The target is the periplasmic component of a mercuric transport protein from Alphaproteobacteria, possibly just one domain of it: MKSLLYATVSAIYLLAPGAVFAAEKTVRIEVTGLFCASCPYIAAKAITSVKSAKITDGFYDADRELAQFVVQFDDEVTTVQAIVQSPVEYGYPTTIVEQPPEKS

The starting binder is a nanobody, numbered sequentially along its chain: QVQLVESGGGSVQAGGSLRLSCAASGNTANVWVMGWFRQAPGKEREGVAALNRITRDTYYADSVKGRFTVSLDNAKNTVYLQMNSLKPEDTALYYCAAALRFNARGVLRPESYDYWGQGTQVTVSA

The two are predicted to dock like this:
Amino acid sequence: MKSLLYATVSAIYLLAPGAVFAAEKTVRIEVTGLFCASCPYIAAKAITSVKSAKITDGFYDADRELAQFVVQFDDEVTTVQAIVQSPVEYGYPTTIVEQPPEKS
Amino acid sequence: QVQLVESGGGSVQAGGSLRLSCAASGNTANVWVMGWFRQAPGKEREGVAALNRITRDTYYADSVKGRFTVSLDNAKNTVYLQMNSLKPEDTALYYCAAALRFNARGVLRPESYDYWGQGTQVTVSA
């Protein structure tokens, strides 16, 4: 009696996609003052120390002493302001280049 | 301009281990990602492992997880691929690659990489 339960398990798996949460927001920030070899690592560590924040894209330009980071975050957990302030607290000026639409 | 030189390839029996090295030279300050790729005869080049130099995160193809480890020696500008429990299916020409931009979705895709080494052959006999 092994075939009867097989079909019901398959149907349950097909309904699970609704649990995938794609509400993460992104912001692009520019961090300057990156004059040393370890500076971009310190800035990245500051950013990723913010709850939910992950760096998903970016570049570092040593000649211009700046980097841009694309930061994915959960706006129920943290804010763009917290992300922007994280490198500033280590002495690295930071500005927003692109941010998500605001919720109303 | 970045130059990449692989070494450490060779022949080994299945179950054996090899460690590949990739020495980076030139203007390496802007290199965000170092990656390992491989190409078997008659197949397309595929991503194996990668390391983000800025965040220190590592990435692996499913086929090598638990067997391969990528690591970095910043002092030597050298990235390593430790390959354990080798299988005949791992036989390929292995390439080191470097990228100036990080893209998490494309970290194991060849199109995301700007500089390439010449490759080092790994052969795993049954």
């Amino acid at each position: 009696m092994k075939s009867l339960l097989y079909a019901t398990v398959s149907a349950i798996y097909l309904l699970a996609p609704g649990a995938v949460f794609a509400a993460e927001k992104t912001v692009r920030i520019e961090v300057t003052g990156l004059f040393c070899a370890s500076c971009p690592y310190i800035a990245a560590k500051a950013i990723t120390s913010v709850k939910s924040a992950k760096i998903t894209d970016g570049f570092y330009d040593a000649d211009r002493e700046l980097a841009q980071f694309v930061v994915q975050f959960d706006d129920e957990v943290t804010t763009v302001q917290a992300i922007v302030q994280s490198p500033v607290e280590y002495g690295y000026p930071t500005t927003i280049v692109e941010q998500p639409p605001e919720k109303s | 301009q970045v130059q990449l030189v692989e070494s450490g390839g060779g022949s080994v029996q299945a179950g054996g281990s090899l460690r590949l090295s990739c020495a980076a030279s030139g203007n390496t300050a802007n290199v965000w990602v170092m990656g390992w790729f491989r190409q078997a005869p008659g197949k397309e080049r595929e991503g194996v492992a990668a390391l983000n130099r800025i965040t220190r995160d590592t990435y692996y193809a499913d086929s090598v997880k638990g067997r391969f480890t990528v690591s970095l020696d910043n002092a030597k500008n050298t990235v390593y691929l430790q390959m354990n429990s080798l299988k005949p299916e791992d036989t390929a020409l292995y390439y080191c690659a470097a990228a100036l931009r990080f893209n998490a979705r494309g970290v194991l895709r060849p199109e995301s990489y700007d500089y390439w080494g010449q490759g080092t052959q790994v052969t795993v006999s049954a």

All the structures and binding effects here come from computational prediction, not from experiments.

We begin in the binder's CDR3 with F102->N. The phenylalanine lies against target I55, T56 and D57, and its backbone hydrogen-bonds to that of G58. Predicted affinity falls. The model cannot place this variant with confidence, so we have no new contacts to read. Presumably a small, polar amide cannot cover the target's strand as the ring does. We keep the starting sequence as our working design.

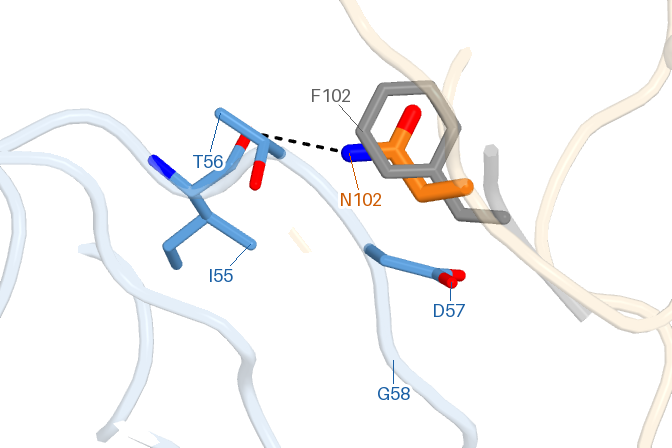
F102->N beside target I55, T56, D57 and G58, with the old side chain in gray, the new one in orange and target residues in blue. In every panel, a dashed line is a polar contact in that particular model; only those that persist from model to model count as bonds in the text.

Now take R56->Q in CDR2, where the arginine rests on target Y41. The prediction hardly moves. Glutamine rests on the same tyrosine, which suggests that this contact needs a side chain with some reach more than it needs a positive charge. With nothing gained, arginine stays.

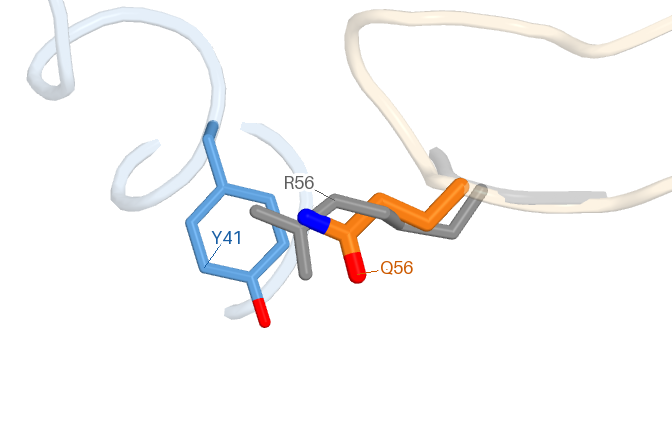
R56->Q next to target Y41.

Back in CDR3, we try L100->W + F102->W. The leucine only grazes target F59, while the phenylalanine covers I55 through D57. This variant is expected to be a weaker binder. Yet W100 makes fuller contact with F59, and W102 lies on T56 and D57, keeps the backbone bond to G58 and adds hydrogen bonds to the target backbone at I55 and T56. These contacts don't explain the loss, and we can't assign it to either tryptophan.

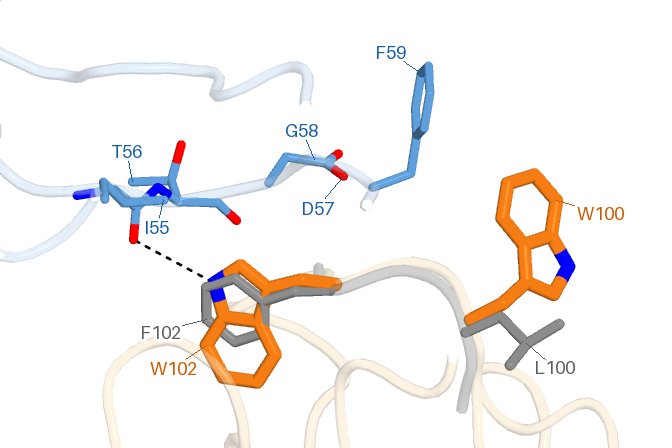
L100->W + F102->W with target residues I55 through F59.

The next variant is L100->V + R101->K. Binder L100 has its light touch on target F59, and R101 leans on that same ring while sitting near a like charge, target R28. Predicted binding is essentially unchanged. Both new side chains merely brush F59, and the lysine also brushes G58. It seems that close contact from R101 is dispensable, though easing the repulsion could be masking a cost.

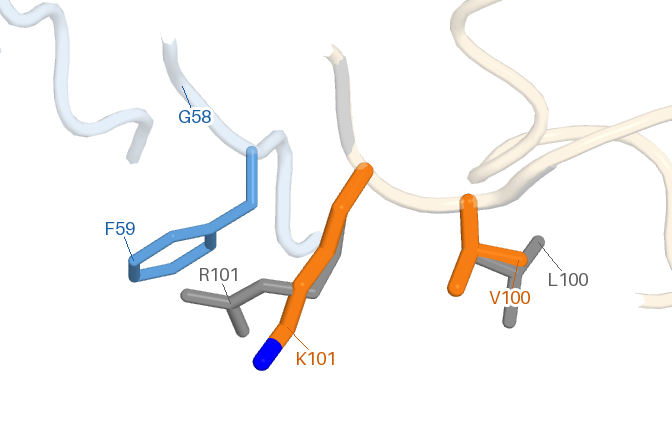
L100->V + R101->K near target G58 and F59.

Over in CDR1, A29->G removes a methyl group from a residue that just skims target Y60 and A62. The variant comes out level in the prediction. Glycine skims the same residues, so the methyl group probably contributes little at this edge of the interface.

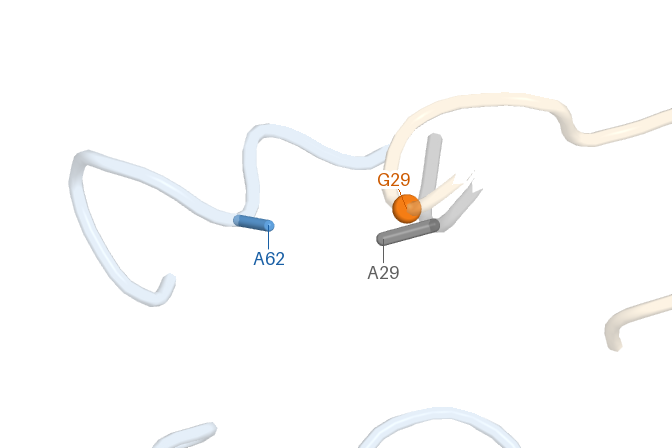
A29->G near target A62.

What about I54->L? This CDR2 isoleucine sits against P40, in a helix of the target. The leucine variant is a poorer predicted binder, and its position on the target becomes uncertain. The two side chains are isomers, but isoleucine branches closer to the backbone. That shape may matter for the fit against the proline or for the conformation of the loop.

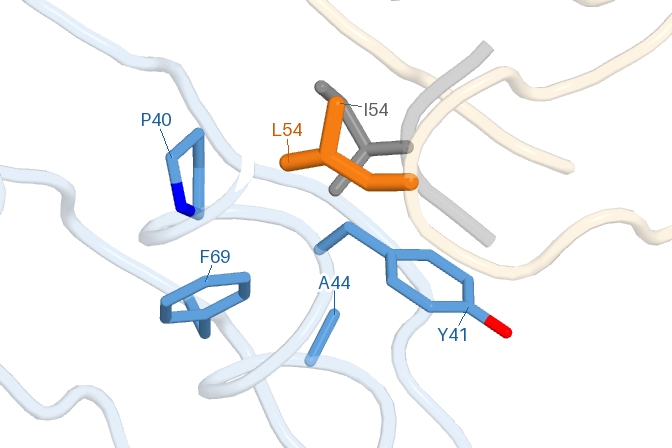
I54->L among target P40, Y41, A44 and F69.

With R101->M we replace the CDR3 arginine that leans on target F59 near R28. Predicted affinity holds steady. Methionine makes only glancing contact with G58 and F59, and it has no charge for R28 to repel. Since lysine was also tolerated, alongside L100->V, charge at this position does not appear to decide much.

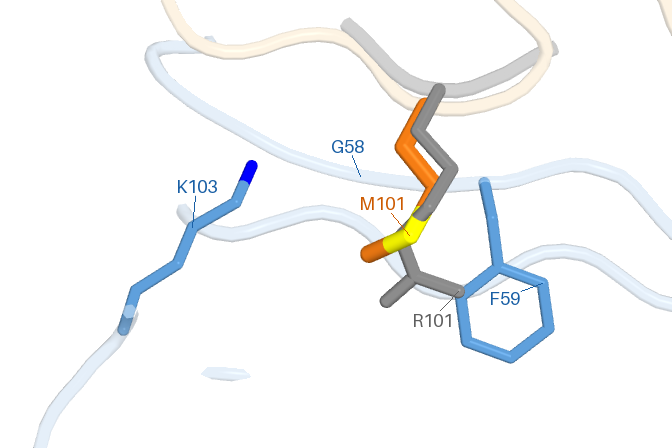
R101->M with target G58, F59 and K103.

Next door, L100->E puts an acid in place of the leucine that grazes target F59. The mutation is computed to be neutral. Glutamate has only faint contact with G58, F59 and Y60. When a hydrophobic residue can become charged to so little effect, we can infer that it is mostly outside the interface.

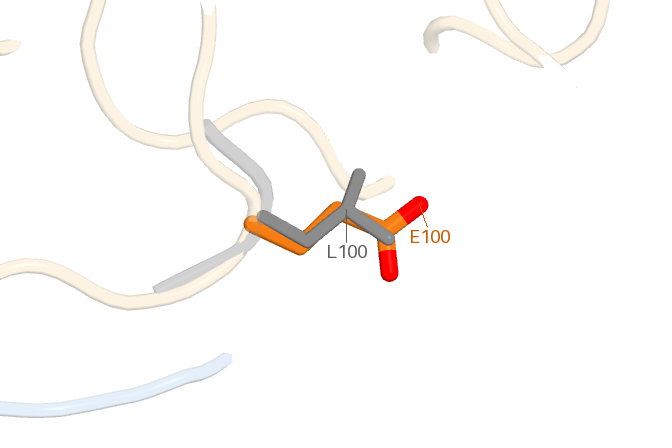
L100->E, with no target residue near enough to be drawn.

We return to the CDR3 ring over target I55, T56 and D57 with F102->R. Predicted affinity falls sharply. You might have hoped for a salt bridge to D57, but the model finds no reliable arrangement for the complex. A flexible, charged chain is probably a poor substitute for a flat, nonpolar face against this strand.

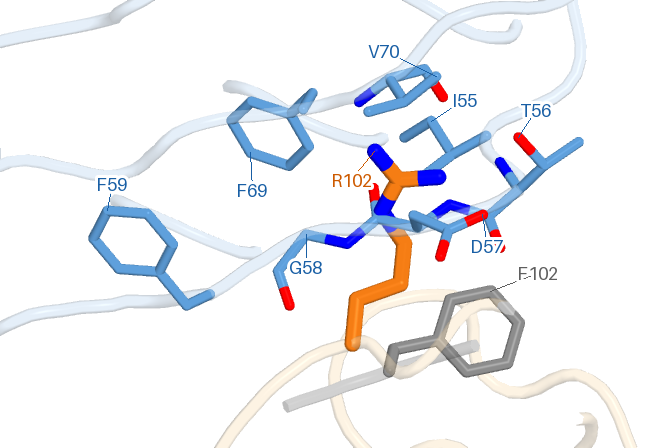
F102->R, overlaid on the earlier design's pose, with target I55 through F59, F69 and V70.

Further along CDR3 is A104->L. The alanine touches target T56 and shares a backbone hydrogen bond with it. This variant is expected to be a stronger binder. Leucine keeps both the bond and the contact, so it has the same partner as before. The likely benefit is that a larger nonpolar side chain covers more of the threonine while the backbone stays in place. L104 joins the working design.

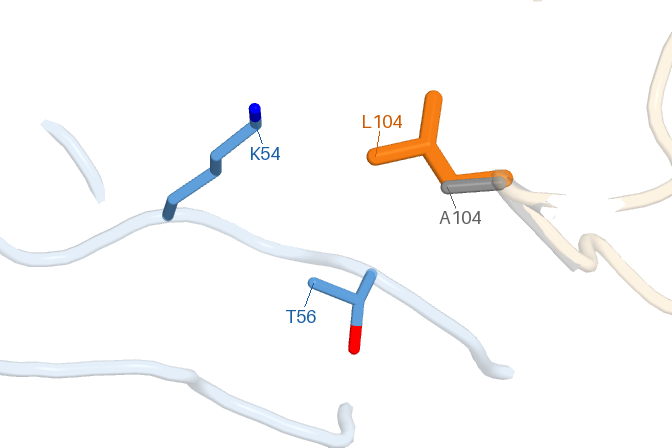
A104->L beside target K54 and T56.

From there we try T55->P in CDR2. The binder's threonine lies just within reach of target Y41, A44 and I55. The variant comes out behind in the prediction. Proline settles against target T48, binder I54 trades target P40 for Y41, and binder W32 loses touch with G58. Proline's rigid backbone may be reshaping the loop and pulling nearby residues out of position.

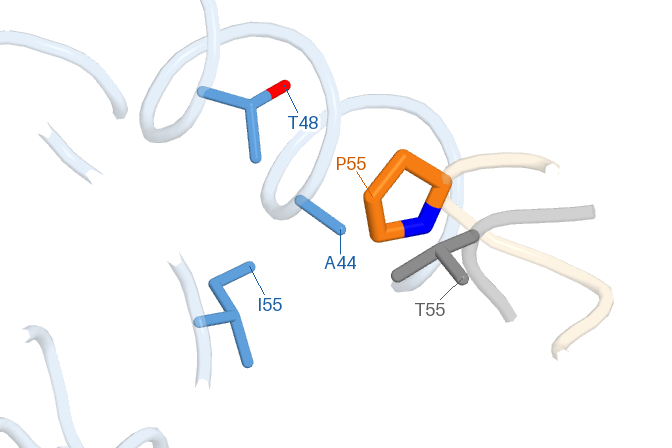
T55->P with target A44, T48 and I55.

Now consider T55->L + N103->S. That same threonine is loosely associated with target Y41, A44 and I55, and the CDR3 asparagine with target T56 and D57. Together the mutations are computed to be favorable. Binder L55 now nestles against target I55, although binder F102 gives up its own contact there, and S103 remains as peripheral as the asparagine was. The new hydrophobic pairing is a plausible cause, but the mutations are not tested separately. We carry both forward.

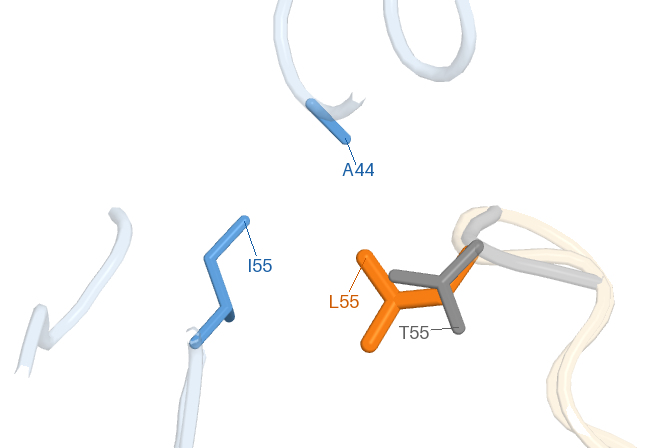
The T55->L mutation of this pair, with target A44 and I55.

In CDR1, N30->L replaces an asparagine that hydrogen-bonds to the backbone of target A62. The result is a much poorer predicted binder. Leucine does lie against Y60 and A62, but its side chain cannot form a hydrogen bond. This loop of the target apparently needs a polar partner for its backbone, and nonpolar contact does not make up for losing one.

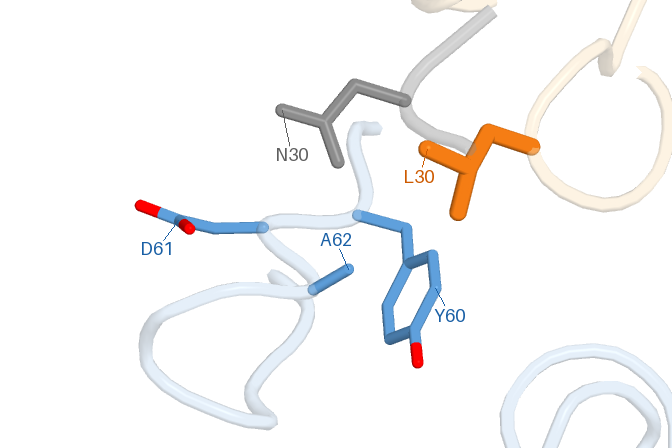
N30->L alongside target Y60, D61 and A62.

Our next pair is L55->V + F102->Y. In the working design, the leucine meets target I55, and the phenylalanine covers T56 and D57 with its backbone bonded to G58. Predicted affinity falls. Valine still reaches target I55, and tyrosine keeps the phenylalanine's interactions while also touching I55. The contacts offer no explanation, and either the shorter side chain or the added hydroxyl could be responsible.

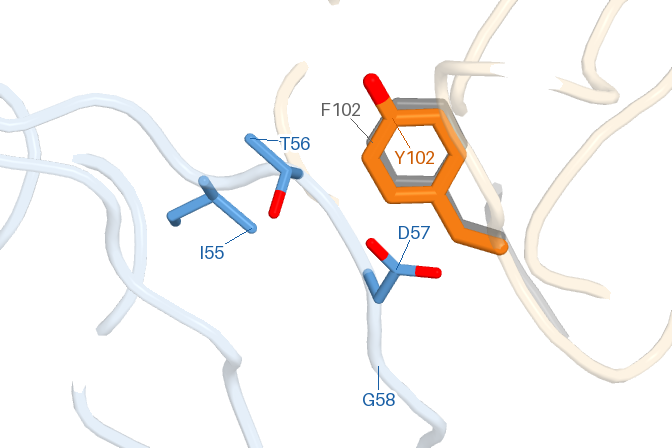
The F102->Y mutation of this pair, with target I55 through G58.

Then comes F102->L + S103->V, changing the ring over target T56 and D57 and the serine that brushes those residues. This variant comes out far behind in the prediction. L102 retains D57 and the backbone bond to G58 but loses T56, while V103 stays on the fringe. Reduced coverage of the strand would fit the earlier results at position 102, though the valine may share the blame.

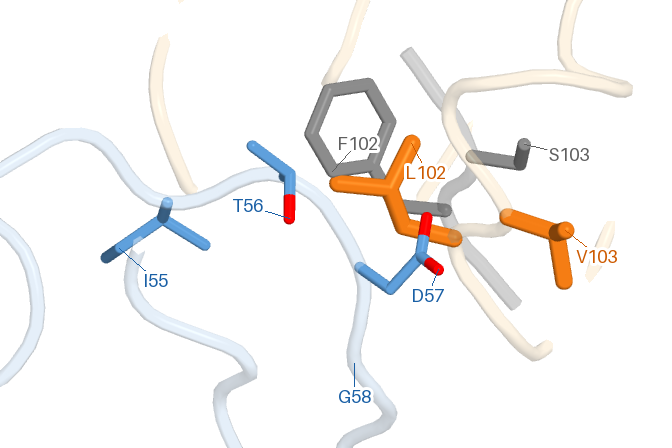
F102->L + S103->V along target I55 through G58.

Staying in CDR3, we try R101->P + F102->S. The arginine rests on target F59, and the phenylalanine lies along T56 and D57, its backbone paired with G58. The variant is expected to be a far weaker binder, and the model gives no trustworthy picture of the complex. Serine removes the ring, and proline constrains the backbone right beside the bond to G58. Either could unsettle the loop.

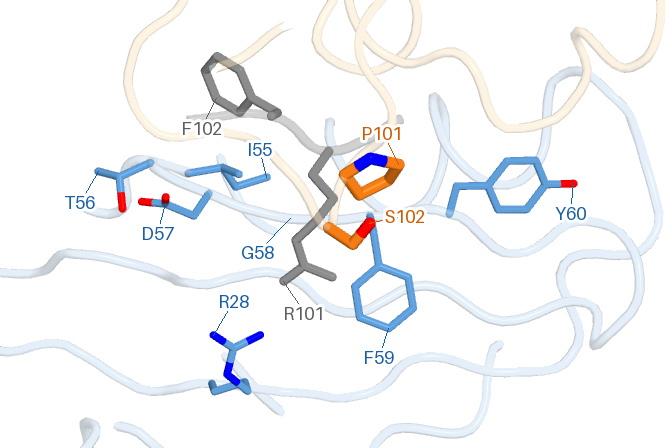
R101->P + F102->S, overlaid on the earlier design's pose, with target R28 and I55 through Y60.

Now we turn to W32->F in CDR1. The tryptophan sits among target G58, F59, Y60 and F69, a largely aromatic patch. Predicted affinity rises. Phenylalanine keeps all those partners, and elsewhere binder I54 gains contact with target Y60 while binder F102 regains target I55. The smaller ring probably lets the neighboring loops settle closer to the target. We take F32 into the working design.

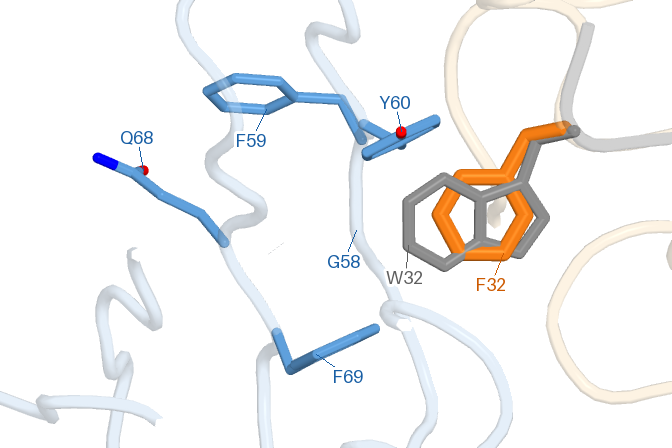
W32->F among target G58, F59, Y60, Q68 and F69.

In CDR2, L55->F + R56->S changes the leucine on target I55 and the arginine on target Y41. The pair is computed to be unfavorable. F55 spreads across target A44, I55 and F69, and binder S103 picks up a hydrogen bond to target D57. But S56 has no lasting contact with the target, and binder F102 loses I55. Uncovering Y41 or crowding by the new ring could each outweigh the gains, and this variant cannot tell them apart.

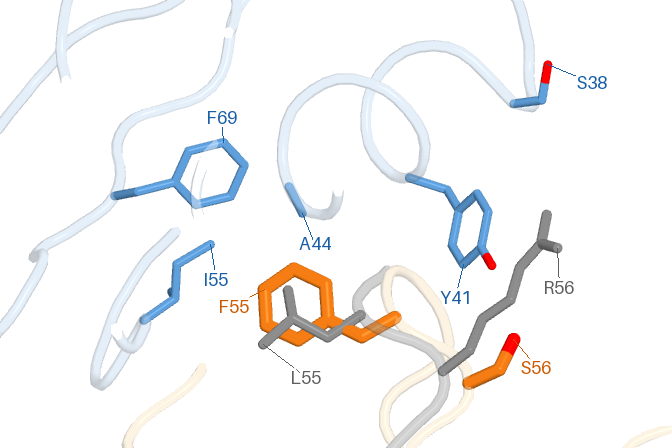
L55->F + R56->S with target S38, Y41, A44, I55 and F69.

With L55->R, we put a charge in place of the binder leucine that meets target I55. Predicted affinity drops steeply. Arginine leaves I55 for the target's A44 and T48, and hydrogen-bonds to T48. That bond seems a poor exchange for the hydrophobic contact, perhaps because it is also costly to draw a charged group out of water here. Leucine stays.

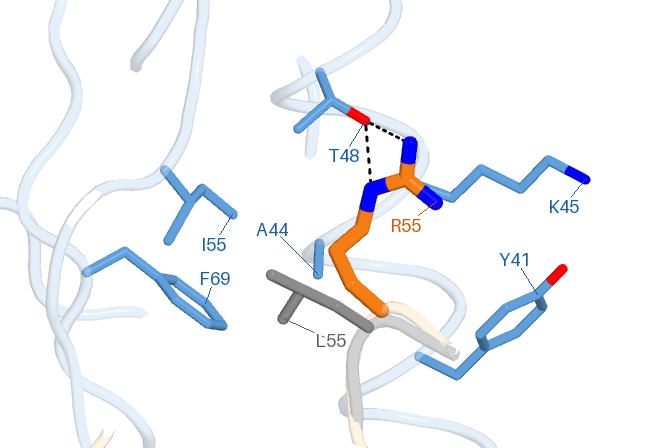
L55->R with target Y41, A44, K45, T48, I55 and F69.

The best design overall is therefore the one carrying W32->F + T55->L + N103->S + A104->L. It is expected to be a much stronger binder than the starting nanobody, and its interface is modelled with confidence.

Here is its sequence: QVQLVESGGGSVQAGGSLRLSCAASGNTANVFVMGWFRQAPGKEREGVAALNRILRDTYYADSVKGRFTVSLDNAKNTVYLQMNSLKPEDTALYYCAAALRFSLRGVLRPESYDYWGQGTQVTVSA

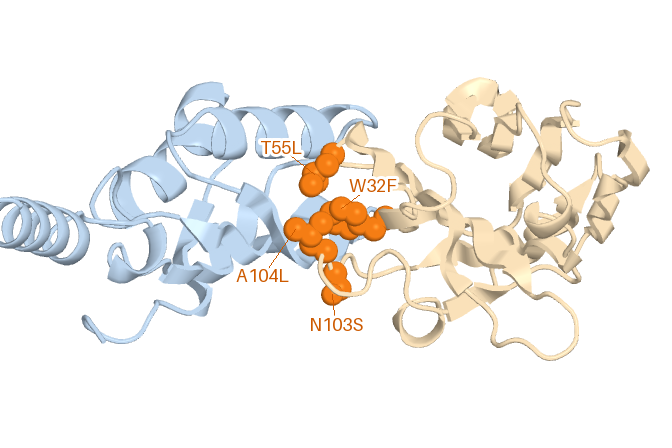
The whole final complex, with the target in pale blue, the binder in pale orange and the side chains that differ from the start as orange spheres.

So what does this target want from a binder? The predictions favor a CDR3 that lies along the target strand from I55 to G58, with backbone hydrogen bonds from binder 102 to target G58 and from binder 104 to target T56. At 104, leucine is preferred to alanine. At 102, phenylalanine is the choice to keep. Asparagine and arginine each lower predicted affinity on their own, and every pair that replaces the ring does too, even with another aromatic.

In CDR1, the predictions favor phenylalanine over tryptophan at 32, facing target G58, F59, Y60 and F69, and a hydrogen-bonding asparagine at 30 for the backbone of target A62. In CDR2, they favor isoleucine at 54 against target P40 and Y60, and a side chain at 56 long enough to reach target Y41, whether arginine or glutamine. At 55, the best result comes with leucine against target I55, introduced together with serine at 103. Binder positions 29, 100 and 101 look more forgiving, with several mutations there leaving predicted binding about where it was.

The changes to avoid, on these predictions, are proline or arginine at binder 55, leucine at 30 or 54, and loss of the phenylalanine at 102. And be wary of judging a design by the contacts it adds. Several variants gain hydrogen bonds and still come out behind in the prediction, while those that come out ahead keep the existing hydrogen bonds and appear to improve the nonpolar fit around them.